# Reshaping a minibinder against a bacterial NUDIX domain protein

The target was a bacterial NUDIX domain protein, possibly a single domain of a longer chain. Its binding site centered on a helix near the end of the sequence, where exposed nonpolar side chains lay beside acidic and polar ones.

Target sequence: MKFSLLQFPHMDDRIHTVGCVAFKDKSALLVLHGESAQHLTGVWGLPGGRLDEGEDLLDAAAREFEEETGLAADKSTMVKLPTIYQGDIKRKSGEILKTFWNVFLVKDFAGELRGSDETVPQWVPIEHVSKLANLLPNTENAILEALPLFQS

The starting design, a helical minibinder of 73 residues: SEEELVEAYKRLLELFKKNGPDRDEMISVFQEIIRAQPESDDPEVKEKLRELMREFVKFMLEQSNRESEEASQ

Folding the sequences together gives this model.
Amino acid sequence: MKFSLLQFPHMDDRIHTVGCVAFKDKSALLVLHGESAQHLTGVWGLPGGRLDEGEDLLDAAAREFEEETGLAADKSTMVKLPTIYQGDIKRKSGEILKTFWNVFLVKDFAGELRGSDETVPQWVPIEHVSKLANLLPNTENAILEALPLFQS
Amino acid sequence: SEEELVEAYKRLLELFKKNGPDRDEMISVFQEIIRAQPESDDPEVKEKLRELMREFVKFMLEQSNRESEEASQ
Repeated sequence: MKFSLLQFPHMDDRIHTVGCVAFKDKSALLVLHGESAQHLTGVWGLPGGRLDEGEDLLDAAAREFEEETGLAADKSTMVKLPTIYQGDIKRKSGEILKTFWNVFLVKDFAGELRGSDETVPQWVPIEHVSKLANLLPNTENAILEALPLFQS
Repeated sequence: SEEELVEAYKRLLELFKKNGPDRDEMISVFQEIIRAQPESDDPEVKEKLRELMREFVKFMLEQSNRESEEASQ
């Protein structure tokens, strides 16, 4: 037994985050993140982020996809990848935020690419992804996992 | 050992190429490799597993292209 008491924090105190994989013409949609993203000096990753209050994973993934890329995901065709990746985000304070990263394949979407202050979306040929200088961990793994699910 | 596991996955891929794979079995093996790669503490093993993931994906896409070409004929 244990005194559950009350609830101790879970042994794994990671928070849930989301990411999105989208494909076009043998390219994957990546986002350059960082304070200098408009000069291509930041870090490459997938569109994604944290959940808003009360938001489920699918809704968060679709919202983050549109916020960071300008493209509207068709939520009815989104597929969650089986793997939940573990990651760390270094906050500006220097703290490490531990995450569970839930990745969705966005099969269908509409609109035109549009960045934000801190993100620049760009189609990157899949075979070039591993050669990007500053690529967040698990980004290529998620792309590779999603490709076989993207059939048709 | 992890090195033995990498060689076993390489052999499985070669068997899929020779025998015409059961698609579900191929995807299951691929997903095992995907889960194993981030878990390895050995950088050389991590890179070999990711190379295997790339080879699996290449093979799967080639299979899809052949099936599409055959259906359009």

Every structure and every effect on binding described here came from computation, not experiment.

At the start, the binder faced the target with its second and third helices. Binder residues F30, M53, V57 and M60 covered a nonpolar patch formed by the target's L144, L147 and P148. Next to it, binder Q37 and R50 hydrogen-bonded to target N141, and binder R54 formed a salt bridge with target E140. All substitutions were in the binder, and each mutant was made from the running best, initially this design.

## Q37H and V57R

The Q37H, V57R mutant scored far below the starting design. Q37 had hydrogen-bonded to target N141, and V57 had rested against target L144 and L147. The mutant had no reliable bound structure. A long, charged arginine among leucines was a plausible cause, though histidine may also have disturbed the hydrogen bond.

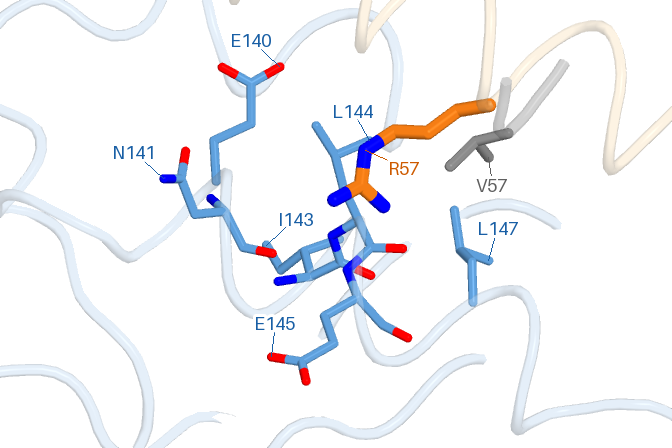
V57R near target L144 and L147, with the old side chain in gray, the new one in orange and target residues in blue. In every panel, a dashed line is a polar contact in that particular model; the discussion ignores those that don't recur across predictions.

## R50K, V57R and M60I

Together, R50K, V57R and M60I were expected to hurt binding badly. All lay on helix 3, where the original residues met target N141, the leucine pair and P148, respectively. The new contacts could not be established. Lysine kept a positive charge and isoleucine stayed nonpolar, leaving V57R as the likeliest suspect.

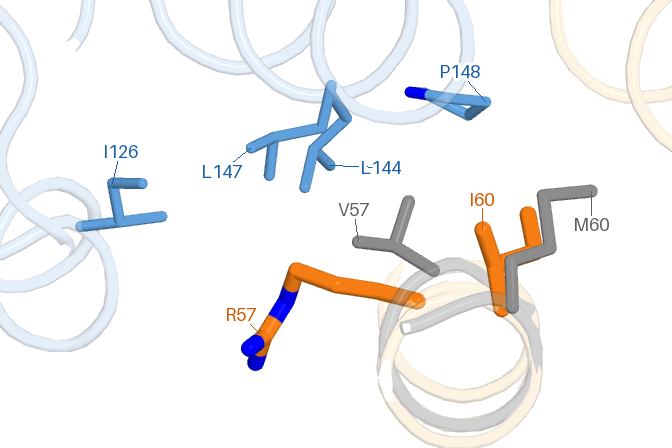
V57R and M60I beside target L144, L147 and P148.

## D22T, S28E and F30M

Combining D22T, S28E and F30M put the score well below the running best. Neither D22, in a loop, nor S28, on helix 2, had held a consistent contact, whereas F30 had lain across target L144, E145 and P148. The mutant's placement was uncertain, perhaps because flexible methionine could not replace a broad, rigid ring.

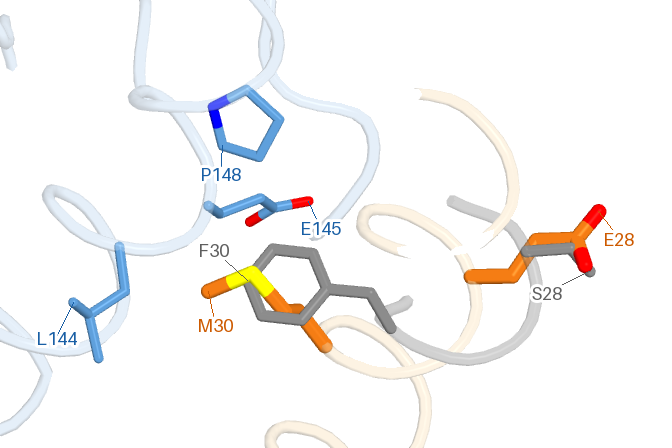
F30M and S28E, shown with target L144, E145 and P148.

## P38E, M53Y and M60L

A mutant carrying P38E, M53Y and M60L scored far below the start. P38 had only grazed target N138 and N141, while M53 had fitted against N141 and L144, and M60 against P148. No convincing complex emerged. Tyrosine may have been too bulky for methionine's space, and glutamate brought negative charge toward an already acidic helix.

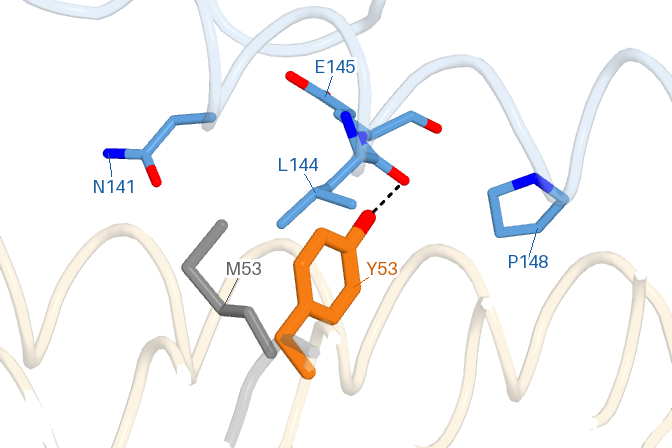
M53Y with target N141, L144, E145 and P148.

## F30K, R35N and M60R

F30K, R35N and M60R were expected to hurt considerably as a group. R35 had merely brushed target T83, but F30 and M60 had both covered target P148. Putting charges at those nonpolar positions probably made the patch costly to bury, although there was no trustworthy structure in which to check.

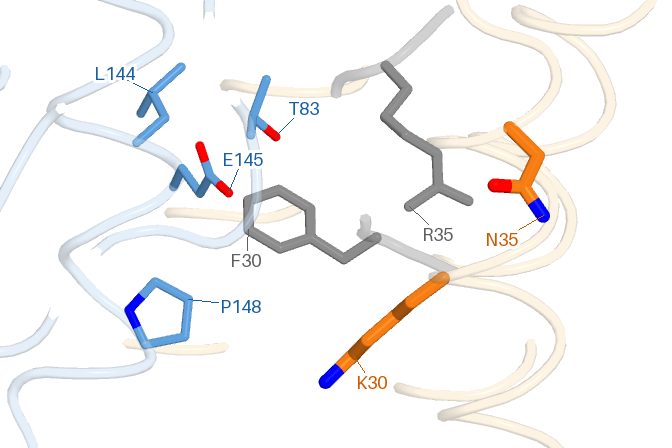
F30K and R35N, with target T83, L144, E145 and P148.

## P38K, R50I and M53E

With P38K, R50I and M53E, the score fell far below the running best, and the binding geometry was unresolved. P38 had been a marginal contact. Isoleucine's side chain could not reproduce R50's hydrogen bond to target N141, and glutamate put a charge where M53 had met target L144. Either change could have contributed.

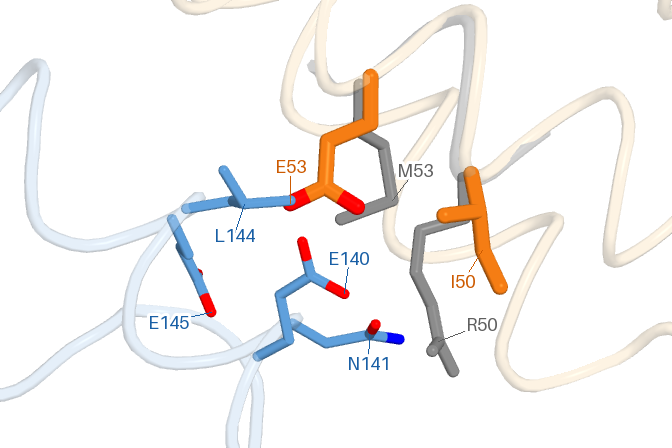
M53E and R50I near target E140, N141 and L144.

## R23V, F30L and R50H

The R23V, F30L, R50H mutant scored well below the start and could not be placed reliably. R23, in a loop, had only skimmed target P148 and Q151. Leucine offered less surface than F30 for covering the nonpolar patch, and histidine may have lacked arginine's reach toward target N141.

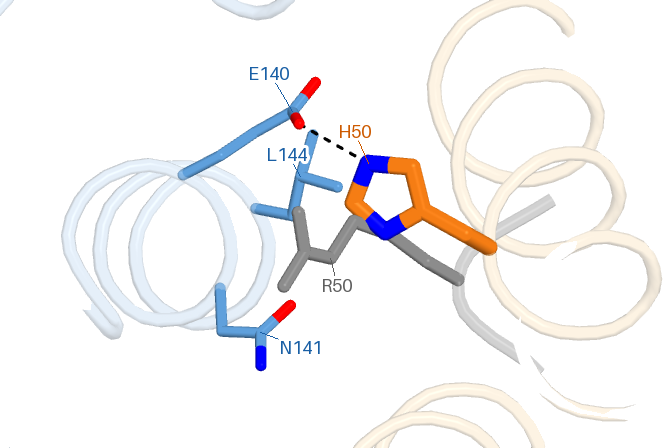
R50H alongside target E140, N141 and L144.

## M26N and R35Q

Pairing M26N with R35Q was expected to hurt a great deal. Both sat on helix 2, where M26 had no lasting target contact and R35 only a faint one with target T83. The mutant gave no dependable complex, and the contacts did not explain why.

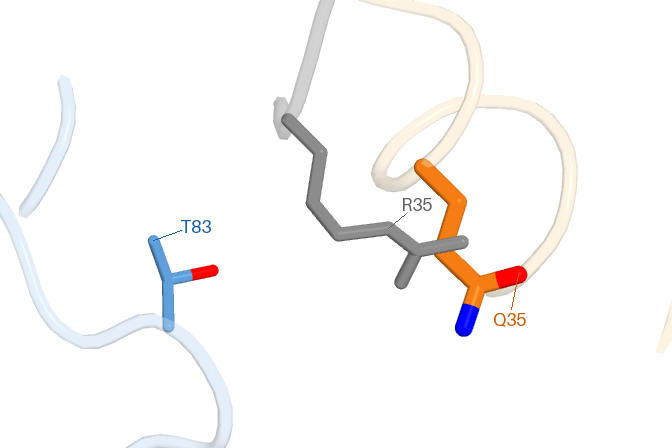
R35Q and target T83.

## R54K and M60Q

R54K with M60Q scored far below the running best. R54 had paired with target E140 while leaning on L144, and M60 had covered target P148. Where the new side chains went was unclear. The shorter lysine might have bridged less well, or polar glutamine might have been a poor partner for the proline ring.

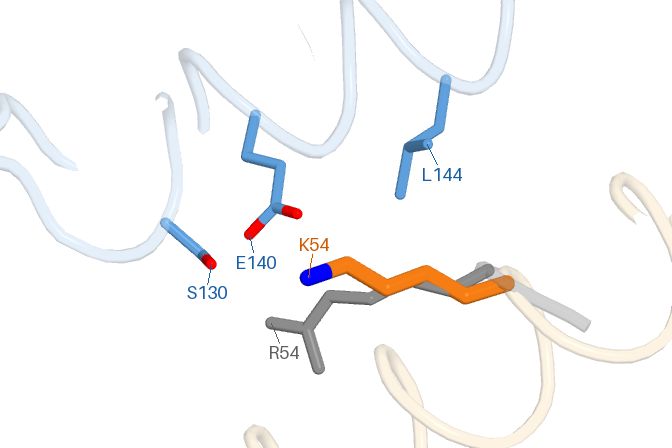
R54K with target S130, E140 and L144.

## R23D, Q31H and P38N

The mutant with R23D, Q31H and P38N scored above the starting design. On helix 2, Q31 had hardly reached target P82, but H31 settled against both P82 and E145. Where P38 had made only glancing contact, N38 lay against target Y85 and hydrogen-bonded to N141, using an amide group that proline lacks. D23 gave up R23's faint contacts.

The gain plausibly came from these fuller contacts along helix 2, though no substitution was tested alone. All three were carried forward in the new running best.

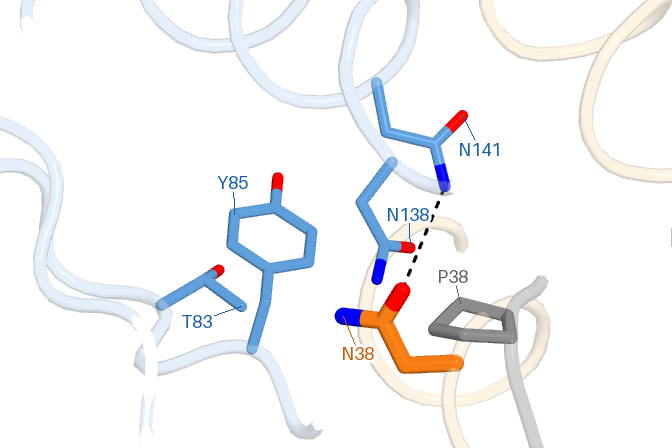
P38N among target T83, Y85, N138 and N141.

## I34P, R50N and L61V

Adding I34P, R50N and L61V was expected to hurt severely. In the running best, I34 touched target E145, R50 met E140 and hydrogen-bonded to N141, and L61 rested on Q151. No clear bound arrangement remained. Proline, which lacks a backbone hydrogen bond donor, probably disrupted helix 2, and the other substitutions both shortened contacting side chains.

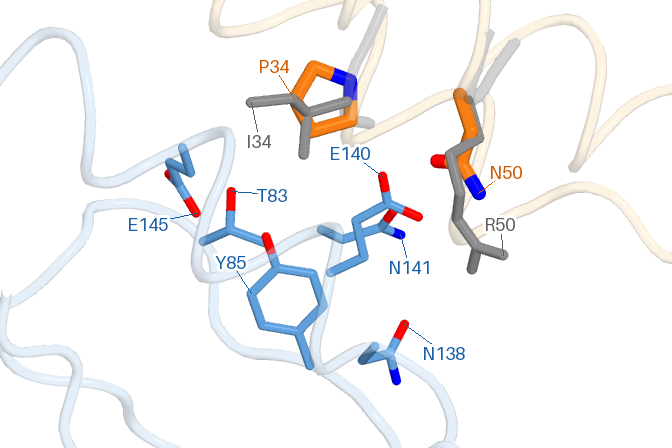
R50N and I34P near target E140, N141 and E145.

## R35Q and F59H

The R35Q, F59H mutant scored far below the running best. Neither position engaged the target consistently before or after, and binder N38 even gained a contact with target T83, so the interface offered no explanation. One possibility was that replacing F59 on helix 3 weakened the binder's own fold.

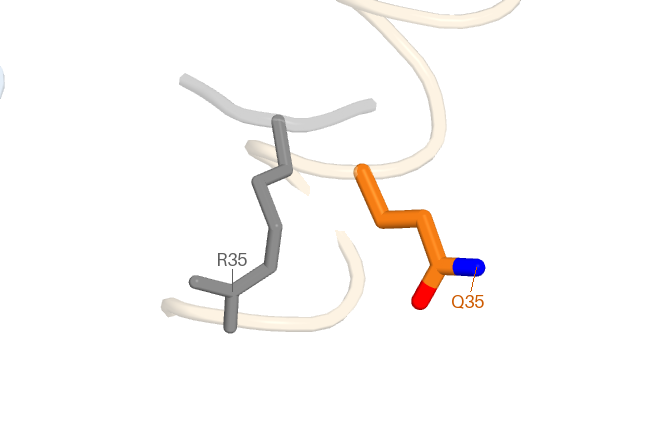
R35Q on the binder, with no target residue close enough to be drawn.

## R50K and M60I

R50K and M60I together were expected to help. K50 kept the hydrogen bond to target N141 and formed a salt bridge with E140, which arginine had simply rested against. I60 stayed on target P148 and also reached Q151. Elsewhere, binder I27 picked up target L149, while H31 lost its contact with E145.

Better charge pairing and a branched nonpolar side chain may both have contributed, and the pair joined the running best. Both had appeared in the low-scoring mutant with V57R, which pointed more firmly at that arginine, although the background had since changed.

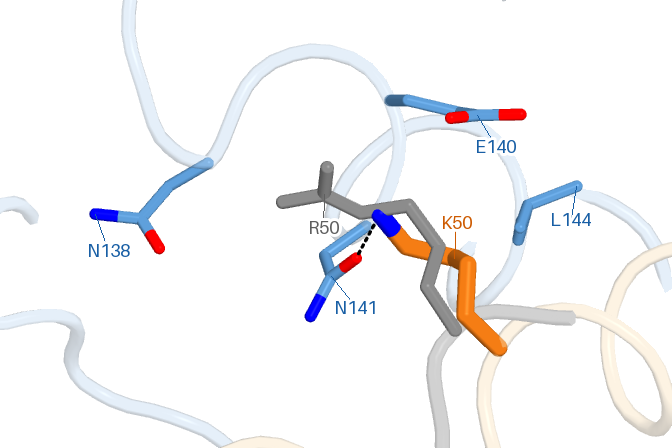
R50K beside target N138, E140, N141 and L144.

## H31Y, R54Y and L61K

Introducing H31Y, R54Y and L61K sent the score well below the new running best. H31 had touched target P82 and hydrogen-bonded to T83, R54 had paired with E140, and L61 had by now nestled against K26, I126 and L147. The mutant's contacts were uncertain. Tyrosine could not preserve the salt bridge, and lysine at 61 probably suited neither those nonpolar neighbors nor the positive K26.

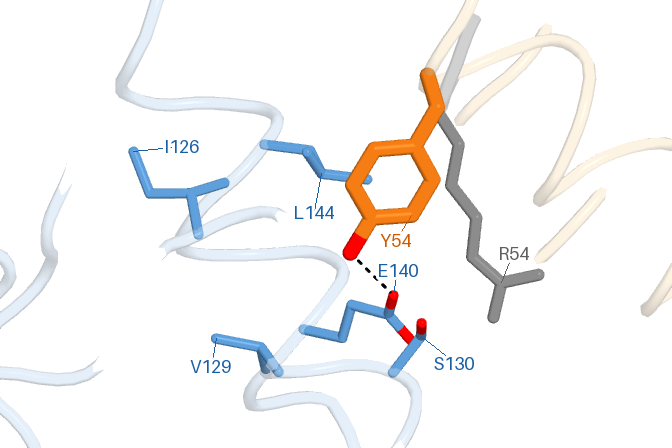
R54Y with target I126, S130, E140 and L144.

## Q37I and L61Q

Q37I plus L61Q was expected to hurt substantially, and no reliable complex was found. The pair removed the amide that had bonded to target N141 and put another where leucine had met target I126 and L147. Polarity was therefore likely mismatched at both positions.

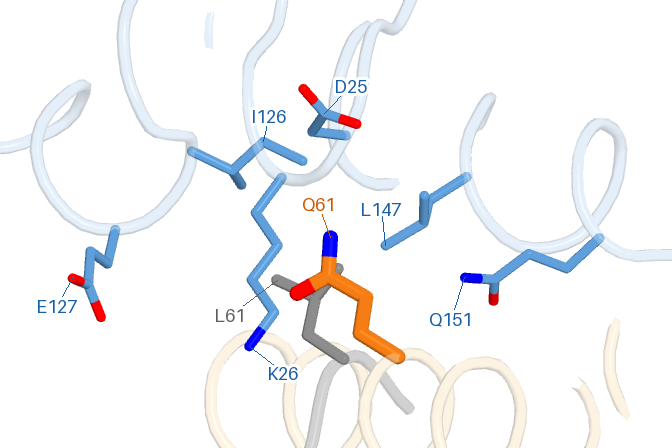
L61Q near target K26, I126, L147 and Q151.

## Q37H and V57R on a different background

Tried again, Q37H and V57R scored far below the running best. Q37 had still been bonded to target N141, and V57 had still covered L144 and L147. Once more the binder could not be positioned with confidence, suggesting that the contacts gained elsewhere could not make up for disturbing these.

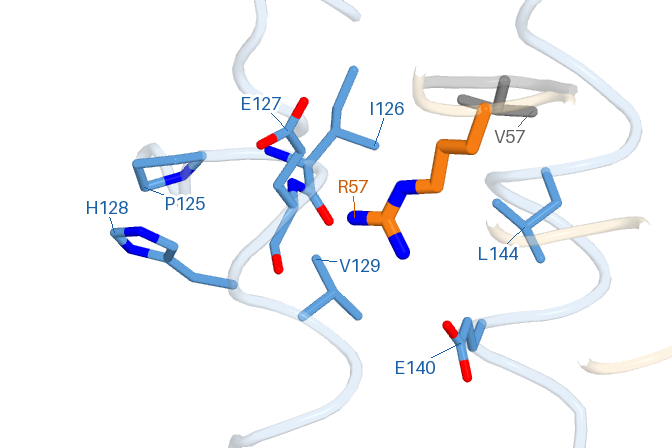
V57R, shown with target I126, V129, E140 and L144.

## The resulting design

The best design overall carried R23D, Q31H, P38N, R50K and M60I. It scored above the start, and its interface was predicted with confidence.

Final sequence: SEEELVEAYKRLLELFKKNGPDDDEMISVFHEIIRAQNESDDPEVKEKLKELMREFVKFILEQSNRESEEASQ

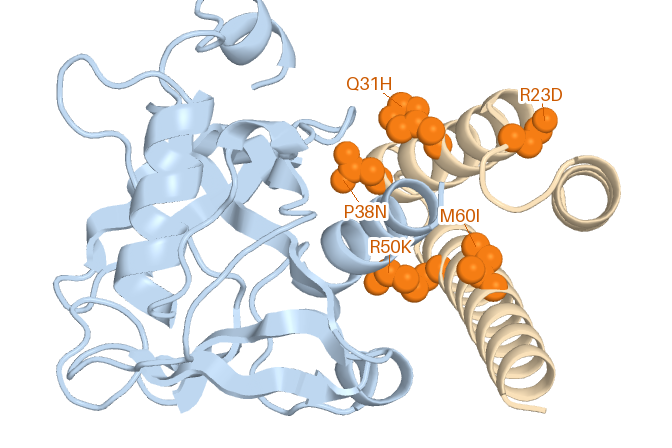
The whole final complex, with the target in pale blue, the binder in pale orange and side chains that differ from the start as orange spheres.

## What this target wanted from a binder

The predictions favored a nonpolar cover over target L144, L147 and P148: an aromatic ring at binder position 30, flexible methionine at 53, compact valine at 57, and aliphatic side chains at 60 and 61. Beside it, they favored positive K50 and R54 facing target E140, with Q37 and K50 hydrogen-bonding to N141. Along helix 2, I34 met target E145, while H31 and N38 extended the interface to P82, T83 and Y85.

They disfavored mutants that put charge into the nonpolar cover, shrank F30, placed tyrosine at 53 or 54, replaced Q37, or put proline at 34. Because substitutions always came in groups, each of these preferences was an inference from combined changes.